Biochemist: The target is a pyridoxamine 5'-phosphate oxidase family protein from Rhodococcus.

Target sequence: MVKDNVRSLHSLLSCVETVMLTTIDDHYWLISRPMMLQIDTDLQSQGILHLFAPARSRAITHIAARAAVNVSFASLTRSVSLSGTADFTTDRATVERAWHDRLDPWFPHGAAQVALIEVTIDEARLWNSPDAVAETRWHVG

Starting minibinder: MTIIELVAAIASFDPDRQTPDEFIAELKRLYDGNATAEDLERAYNIGLFHLDYAQDQGDEAKQAVVRRFLAWVEELLAAQ

Here is the predicted structure of the unmutated complex.
């Protein structure tokens, strides 16, 4: 399925900083919270989104137990739902290599106790008009 | 201080030195008055992130500060 959608997911998300990350808790509830989205070349090359969270946060605990997640964004003219599989790392070299100064207000104490979350996107759904729904189904491997 | 710098400064809150009301009053005094609507929305989202983490950690004093910050940002947005 392609492509009445000429914009890549990267282009759509390039102006988006804040998203909702939904994880599954130990009671099988879907729990969402605001997260900073960092876009890099891994999205286009591998279908991977990067998010950052405190390593001791519930989000990391949830992902460790249940990897299925959703990443969503909604605005007046565009909405996105990304279903995927999450993993995370606390390897300091990896986290620091991905670090950008835009993260500083989100993590005033710096990278030392932060986990990098990698979401491999399994399906993307896009809505890009207030009066119309366009759905682009995207399967990665 | 910009509104983005102020939301980051919440990490400096020490409940042994100030009440949440005193801390927020100091932030309002330091605010440069120049936030765009985009800056305010960004500060709000960062504040929600900090609120969620404070709730996860059971940090009641931090929650009180962040809730007051969010209420202040709502007032600033309404004045746009």
């Amino acid at each position: 399925m392609v492509k009445d959608n000429v914009r890549s997911l990267h282009s759509l998300l390039s102006c988006v900083e804040t998203v909702m990350l939904t994880t599954i808790d130990d009671h099988y509830w879907l729990i969402s919270r605001p997260m900073m989205l960092q876009i890099d070349t891994d999205l286009q090359s591998q279908g991977i989104l990067h998010l950052f969270a405190p390593a001791r946060s519930r989000a990391i605990t949830h992902i460790a137990a249940r990897a299925a997640v959703n990443v969503s964004f909604a605005s007046l003219t565009r909405s996105v739902s990304l279903s995927g599989t999450a993993d995370f790392t606390t390897d300091r070299a990896t986290v620091e290599r991905a670090w950008h100064d835009r993260l500083d207000p989100w993590f005033p104490h710096g990278a030392a106790q932060v986990a990098l979350i990698e979401v491999t996107i399994d399906e993307a759904r896009l809505w890009n008009s207030p009066d119309a729904v366009a759905e682009t189904r995207w399967h990665v491997g | 201080m910009t509104i983005i710098e102020l939301v980051a400064a919440i990490a400096s809150f020490d409940p042994d030195r100030q009440t949440p009301d005193e801390f927020i009053a100091e932030l309002k005094r330091l605010y440069d008055g120049n936030a765009t609507a985009e800056d305010l929305e960004r500060a709000y989202n960062i504040g929600l992130f900090h609120l969620d983490y404070a709730q996860d950690q059971g940090d009641e004093a931090k929650q009180a500060v962040v809730r007051r910050f969010l209420a202040w940002v709502e007032e600033l947005l309404a004045a746009q």

All structures and binding outcomes here come from computation rather than experiment.

The first variant makes R42K, L48E and F49Q in binder helix 3. R42 forms a salt bridge with target E17, L48 grazes P34, and F49 nestles among M35, P54, W106 and F107. What happens?

Structural biologist: Computed binding drops sharply, and no reliable pose emerges. Replacing an aromatic ring with an amide on a hydrophobic patch is probably costly, but the three effects can't be separated.

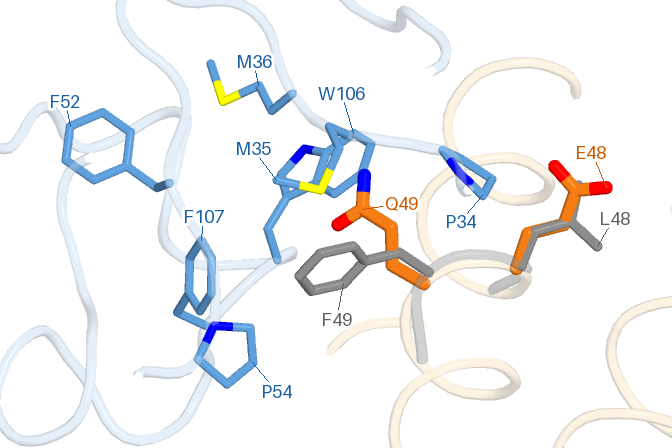
F49Q and L48E overlaid on the parent's pose near target P34, M35, W106 and F107, with old side chains gray, new ones orange and target residues blue. Only one of the repeated predictions is pictured each time, with dashes for its possible hydrogen bonds; the description keeps to bonds found in a majority of the models.

Biochemist: What about I4R in helix 1, where the isoleucine rests on target P105?

Structural biologist: The modelled interaction gets much weaker. Arginine still reaches P105, but binder R42 loses its hydrogen bond to the backbone of target R102. A charged side chain may be a poor partner for the nonpolar proline ring.

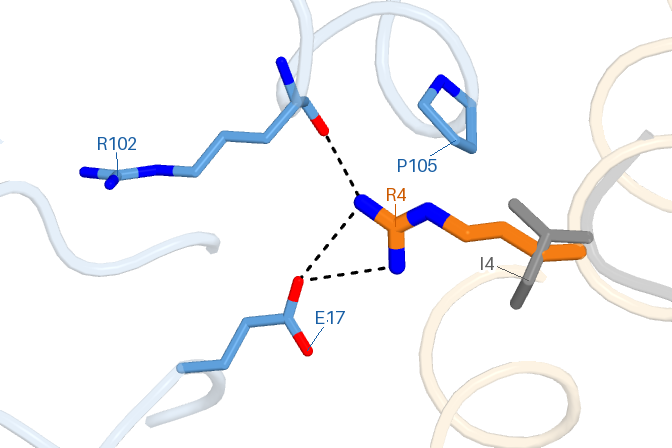
I4R with target E17, R102 and P105.

Biochemist: Next come D16E, H50M and D56E. D16 is in a loop without steady target contact. In helix 3, H50 hydrogen-bonds to the backbone of target P105 and touches W106 and P108, while D56 bonds to the backbone of R58.

Structural biologist: Together they are predicted to impair binding. The pose shifts, and although E56 gains a salt bridge with target R58, M50 keeps only W106. Methionine's side chain cannot donate histidine's hydrogen bond, which may contribute.

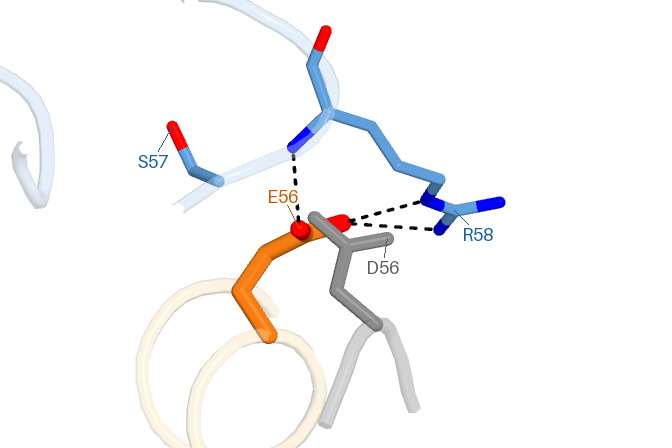
D56E beside target S57 and R58.

Biochemist: And F49V alone, replacing the ring that meets target M35, P54, W106 and F107?

Structural biologist: Computed binding goes far down. The binder shifts, and valine touches target P34, M35, M36 and W106, missing P54 and F107. It seems too short to fill the ring's place.

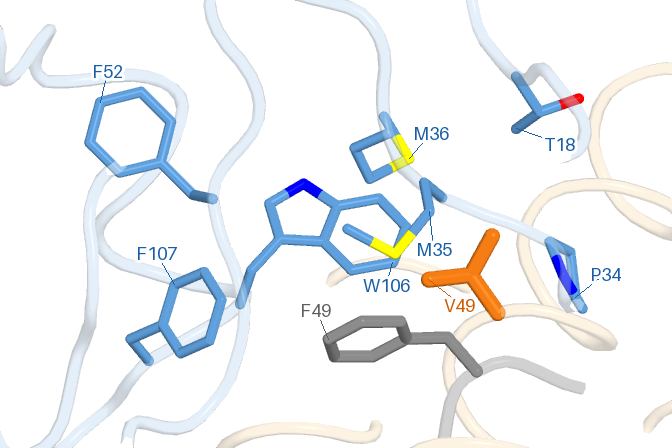
F49V near target P34, M35, M36, W106 and F107.

Biochemist: S12 in helix 1 has no steady partner on the target. What does S12D do?

Structural biologist: It is predicted to improve binding, so this variant becomes the parent. D12 hydrogen-bonds to target H109, and binder A8 gains contact with P108. The carboxylate probably reaches a histidine that the shorter serine cannot hold.

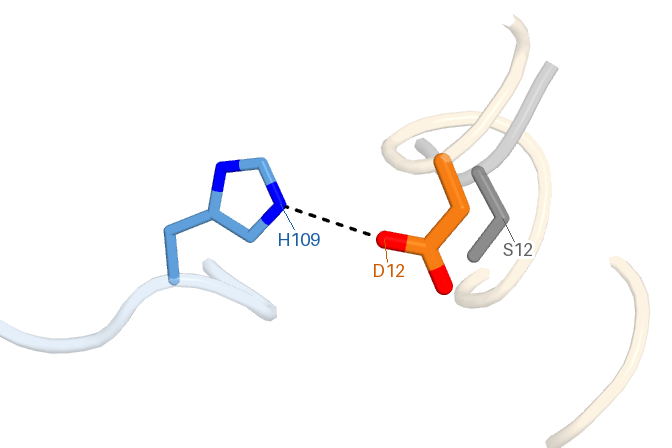
S12D beside target H109.

Biochemist: Now take I4N, F49W and D52Q. I4 touches target P105, F49 meets P54, W106 and F107, and D52 in helix 3 lies against R33.

Structural biologist: The modelled interaction gets far weaker, with no dependable placement. Tryptophan may crowd the patch and asparagine may be too polar for the proline, though neither is isolated here.

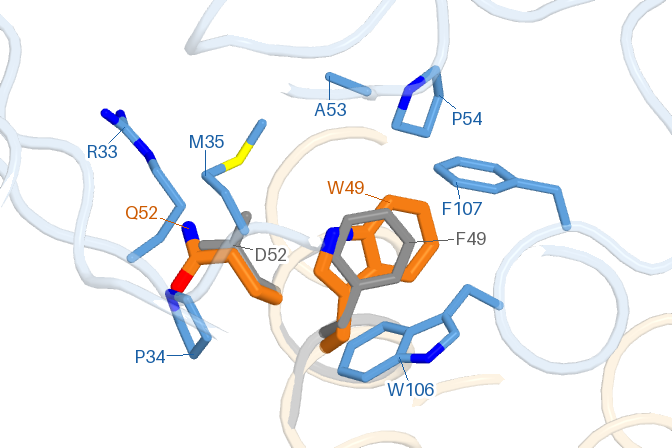
F49W and D52Q with target R33, P54, W106 and F107.

Biochemist: What if the only substitution is D52N, at that contact with target R33?

Structural biologist: Computed binding is about the same, and the parent stays. N52 still lies against R33, while binder A11 loses touch with target H109. The negative charge at position 52 appears dispensable, even beside an arginine.

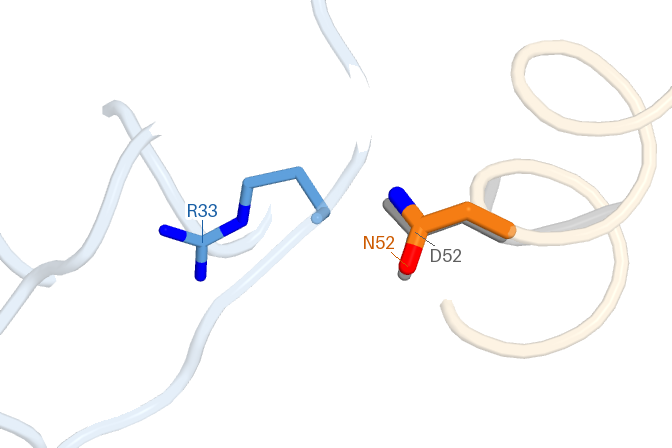
D52N beside target R33.

Biochemist: Consider D12L, Y53F and Q57D. D12 bonds to target H109. In helix 3, Y53 rests on target P54 and S57, and Q57 hydrogen-bonds to the backbone of R56.

Structural biologist: This variant is predicted to impair binding severely. F53 keeps the tyrosine's contacts, but neither L12 nor D57 holds on to the target. The lost hydrogen bonds are a plausible cause, since neither new side chain can play its predecessor's part.

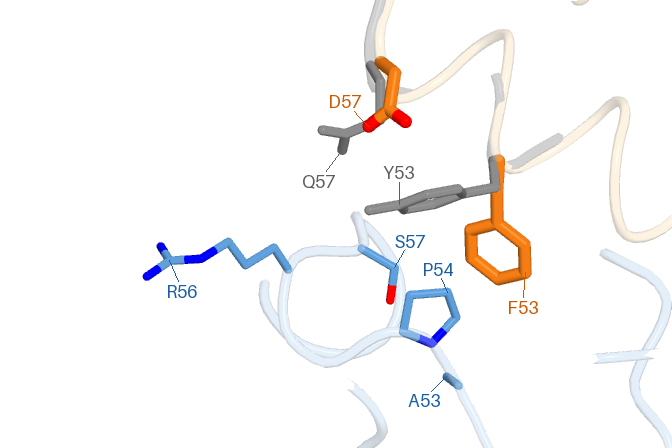
Y53F and Q57D near target P54, R56 and S57.

Biochemist: How about R42K, I46L and Y53F, all in helix 3? R42 pairs with target E17, I46 sits on P105 and W106, and Y53 touches P54 and S57.

Structural biologist: Computed binding falls steeply, and the binder has no trustworthy pose. Each substitution is conservative, so exact shape may matter here, but there are no contacts to single out a cause.

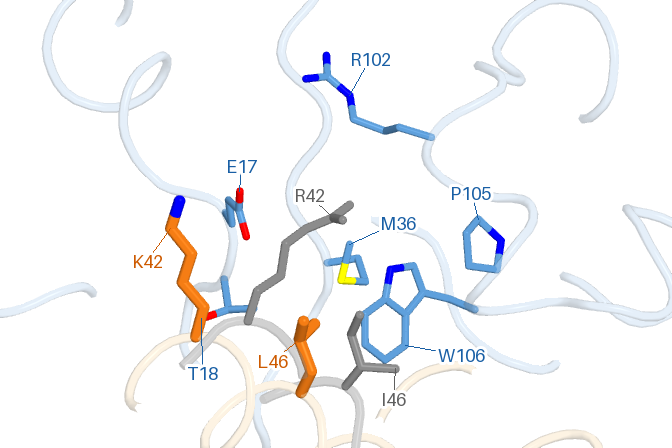
R42K and I46L with target E17, R102, P105 and W106.

Biochemist: Another variant combines H50Y, D52N and Y53H. H50 bonds to the backbone of target P105 and touches W106 and P108, D52 meets R33, and Y53 meets P54 and S57.

Structural biologist: The modelled interaction gets stronger, and all three join D12 in the new parent. Y50 and N52 keep their predecessors' contacts, while H53 keeps only P54. Binder D56 loses its backbone bond to target R58, and binder F49 leaves P54. Since D52N alone changed little, the gain probably involves position 50 or 53. Tyrosine may cover W106 and P108 better while still donating a hydrogen bond.

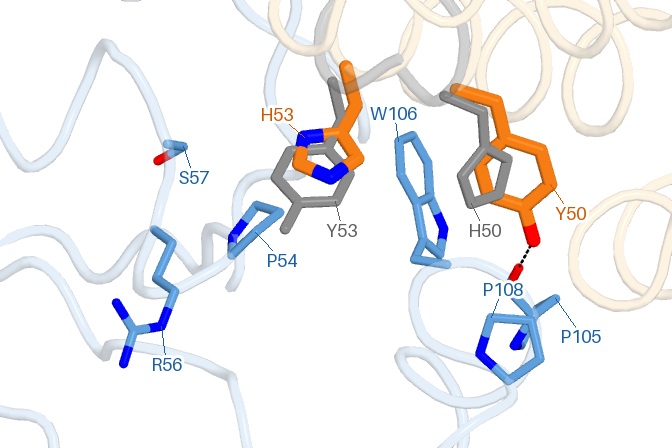
H50Y and Y53H with target P54, P105, W106 and P108.

Biochemist: From there, what do I4Q, F49M and Y50W give? I4 touches target P105, F49 meets M35, W106 and F107, and Y50 has the contacts you just described.

Structural biologist: A large fall in computed binding, with no convincing pose. Methionine lacks the flat ring, tryptophan places its donor differently, and glutamine makes a nonpolar contact polar. Any of these could contribute.

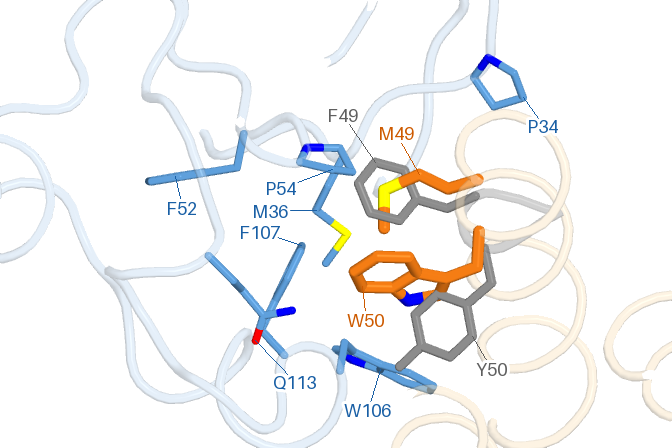
F49M and Y50W near target P54, W106 and F107.

Biochemist: And N34K, in a binder loop with no lasting target contact?

Structural biologist: The modelled interaction is essentially unchanged, so the parent is retained. Lysine finds no partner either, which probably explains it.

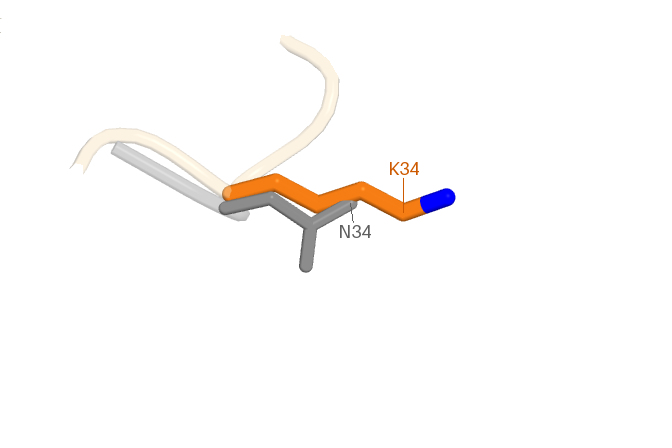
N34K, with no target residue near enough to draw.

Biochemist: Suppose N34K comes with R17K, also in a loop, and K62M in helix 4. None of the old residues steadily touches the target.

Structural biologist: Computed binding goes up, and all three are carried forward. The new residues make no steady target contact either, so the contacts don't explain the gain.

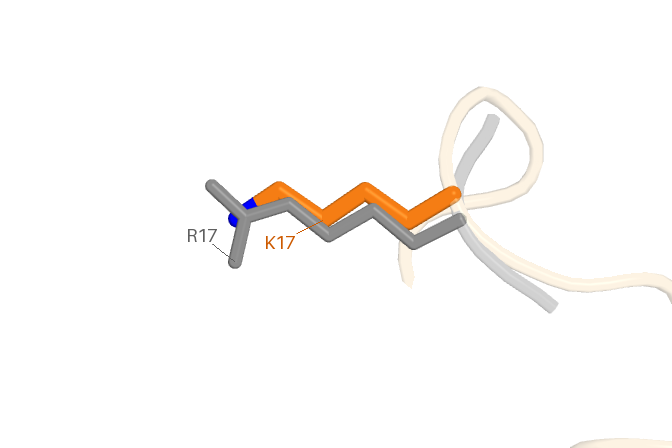
R17K, with no target residue within drawing range.

Biochemist: Back in helix 3, what about L48I, N52S and D56F? L48 brushes target P34, N52 lies against R33, and D56 now forms a salt bridge with R58.

Structural biologist: They are predicted to impair binding greatly, leaving the pose uncertain. Phenylalanine cannot keep the salt bridge, and isoleucine and serine might disturb the local fit, but their shares are unknown.

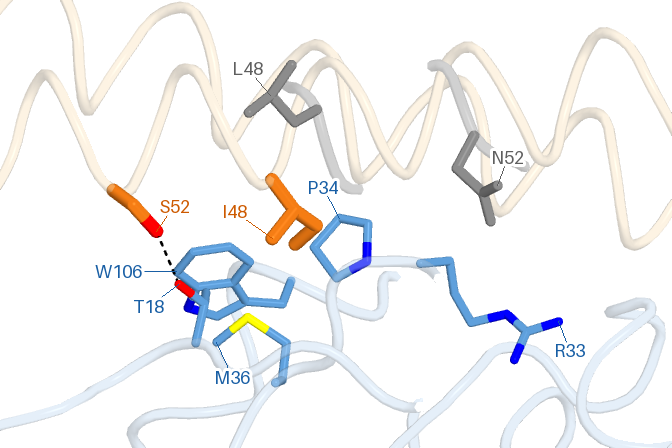
L48I and N52S near target R33 and P34.

Biochemist: A8 in helix 1 sits against target P105 and P108. How does A8L fare?

Structural biologist: The modelled interaction gets much weaker. Leucine keeps only P108, and binder D12 loses its bond to target H109. The extra bulk probably stops helix 1 from lying close.

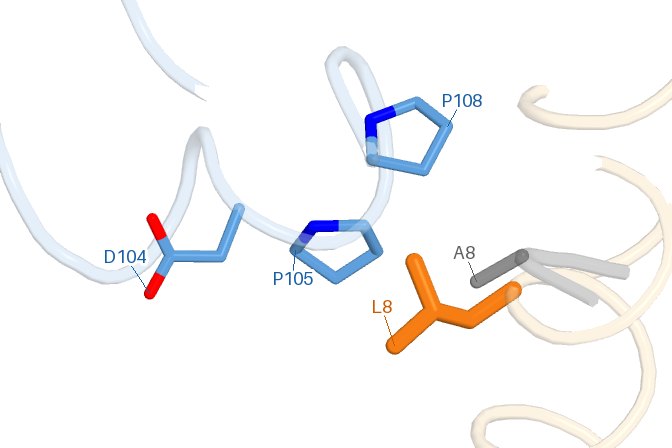
A8L with target D104, P105 and P108.

Biochemist: What about A8I, A11M and F49W? A8 touches those prolines, A11 on the same helix touches target P108, and F49 meets M35, W106 and F107.

Structural biologist: Computed binding plunges, and no pose is reliable. All three side chains grow, so crowding is a reasonable guess.

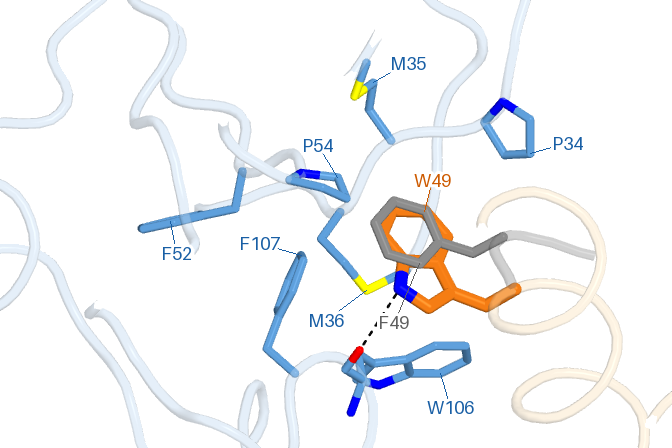
F49W near target M35, W106 and F107.

Biochemist: And R42K by itself? The arginine pairs with target E17 and bonds to the backbone of R102, close to that residue's positive charge.

Structural biologist: Predicted binding holds roughly level, and the parent keeps arginine. Lysine only skims E17, so the salt bridge seems inessential, or its loss is offset by less repulsion from R102. This hints that the accompanying substitutions drove the earlier losses with R42K, although the parents differed.

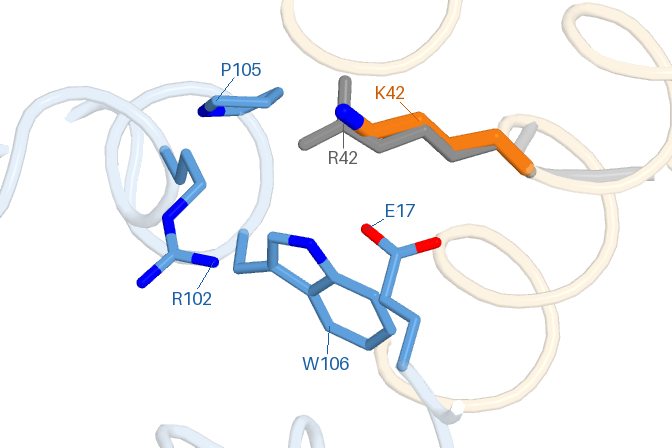
R42K with target E17 and R102.

Biochemist: Then take A11V, R42F and I46K. A11 touches target P108, R42 engages E17 and R102, and I46 rests on P105 and W106.

Structural biologist: The modelled interaction gets far weaker, without a credible pose. Putting lysine's charge against proline and tryptophan looks unfavorable, though the other substitutions could matter too.

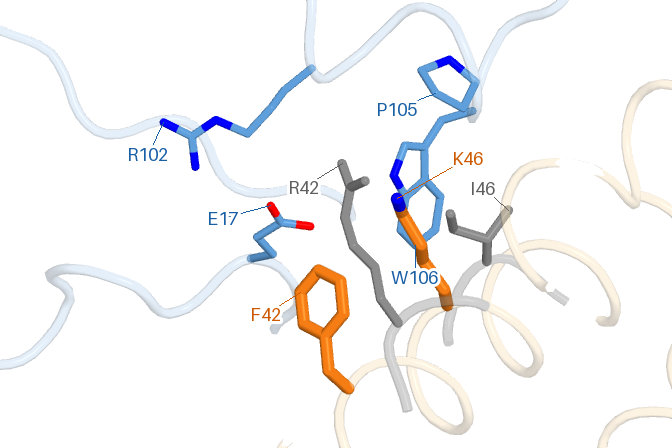
R42F and I46K with target E17, R102, P105 and W106.

Biochemist: Which design comes out best overall?

Structural biologist: The one carrying S12D, R17K, N34K, H50Y, D52N, Y53H and K62M. Its computed binding is far above the starting design's, and its interface is confidently predicted.

Its sequence is: MTIIELVAAIADFDPDKQTPDEFIAELKRLYDGKATAEDLERAYNIGLFYLNHAQDQGDEAMQAVVRRFLAWVEELLAAQ

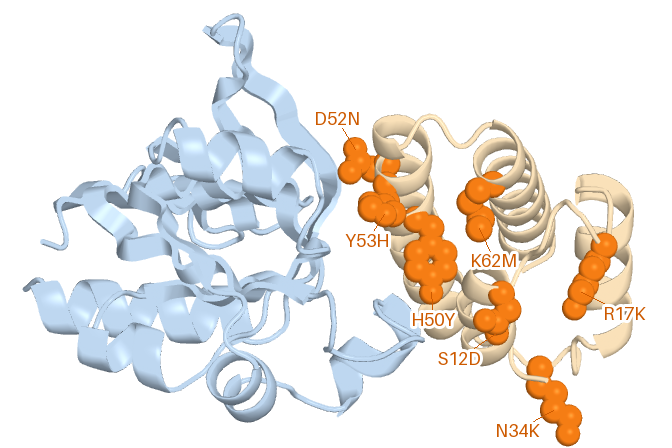
The final complex, with the target pale blue, the binder pale orange and side chains that differ from the start as orange spheres.

Biochemist: So what does this target want from a binder?

Structural biologist: The predictions favor a close, largely nonpolar fit around target P105, W106, F107 and P108. On binder helix 3, that means phenylalanine at 49, isoleucine at 46, and a ring at 50, such as tyrosine, that can hydrogen-bond to the backbone of P105. On helix 1, they favor a hydrophobic residue at 4 and small ones at 8 and 11. The evidence for 11, 46 and 50 comes only from combined substitutions.

Around that core, they favor aspartate at binder position 12 to reach target H109. The best design also sets H53 on target P54 and pairs D56 with R58, though neither is tested alone. Binder position 42 tolerates arginine or lysine, and 52 aspartate or asparagine. The predictions argue against shrinking F49, adding bulk at 8 or putting arginine at 4 and, less directly, against tryptophan at 49, charge at 46 or stripping the polar contacts around the rim.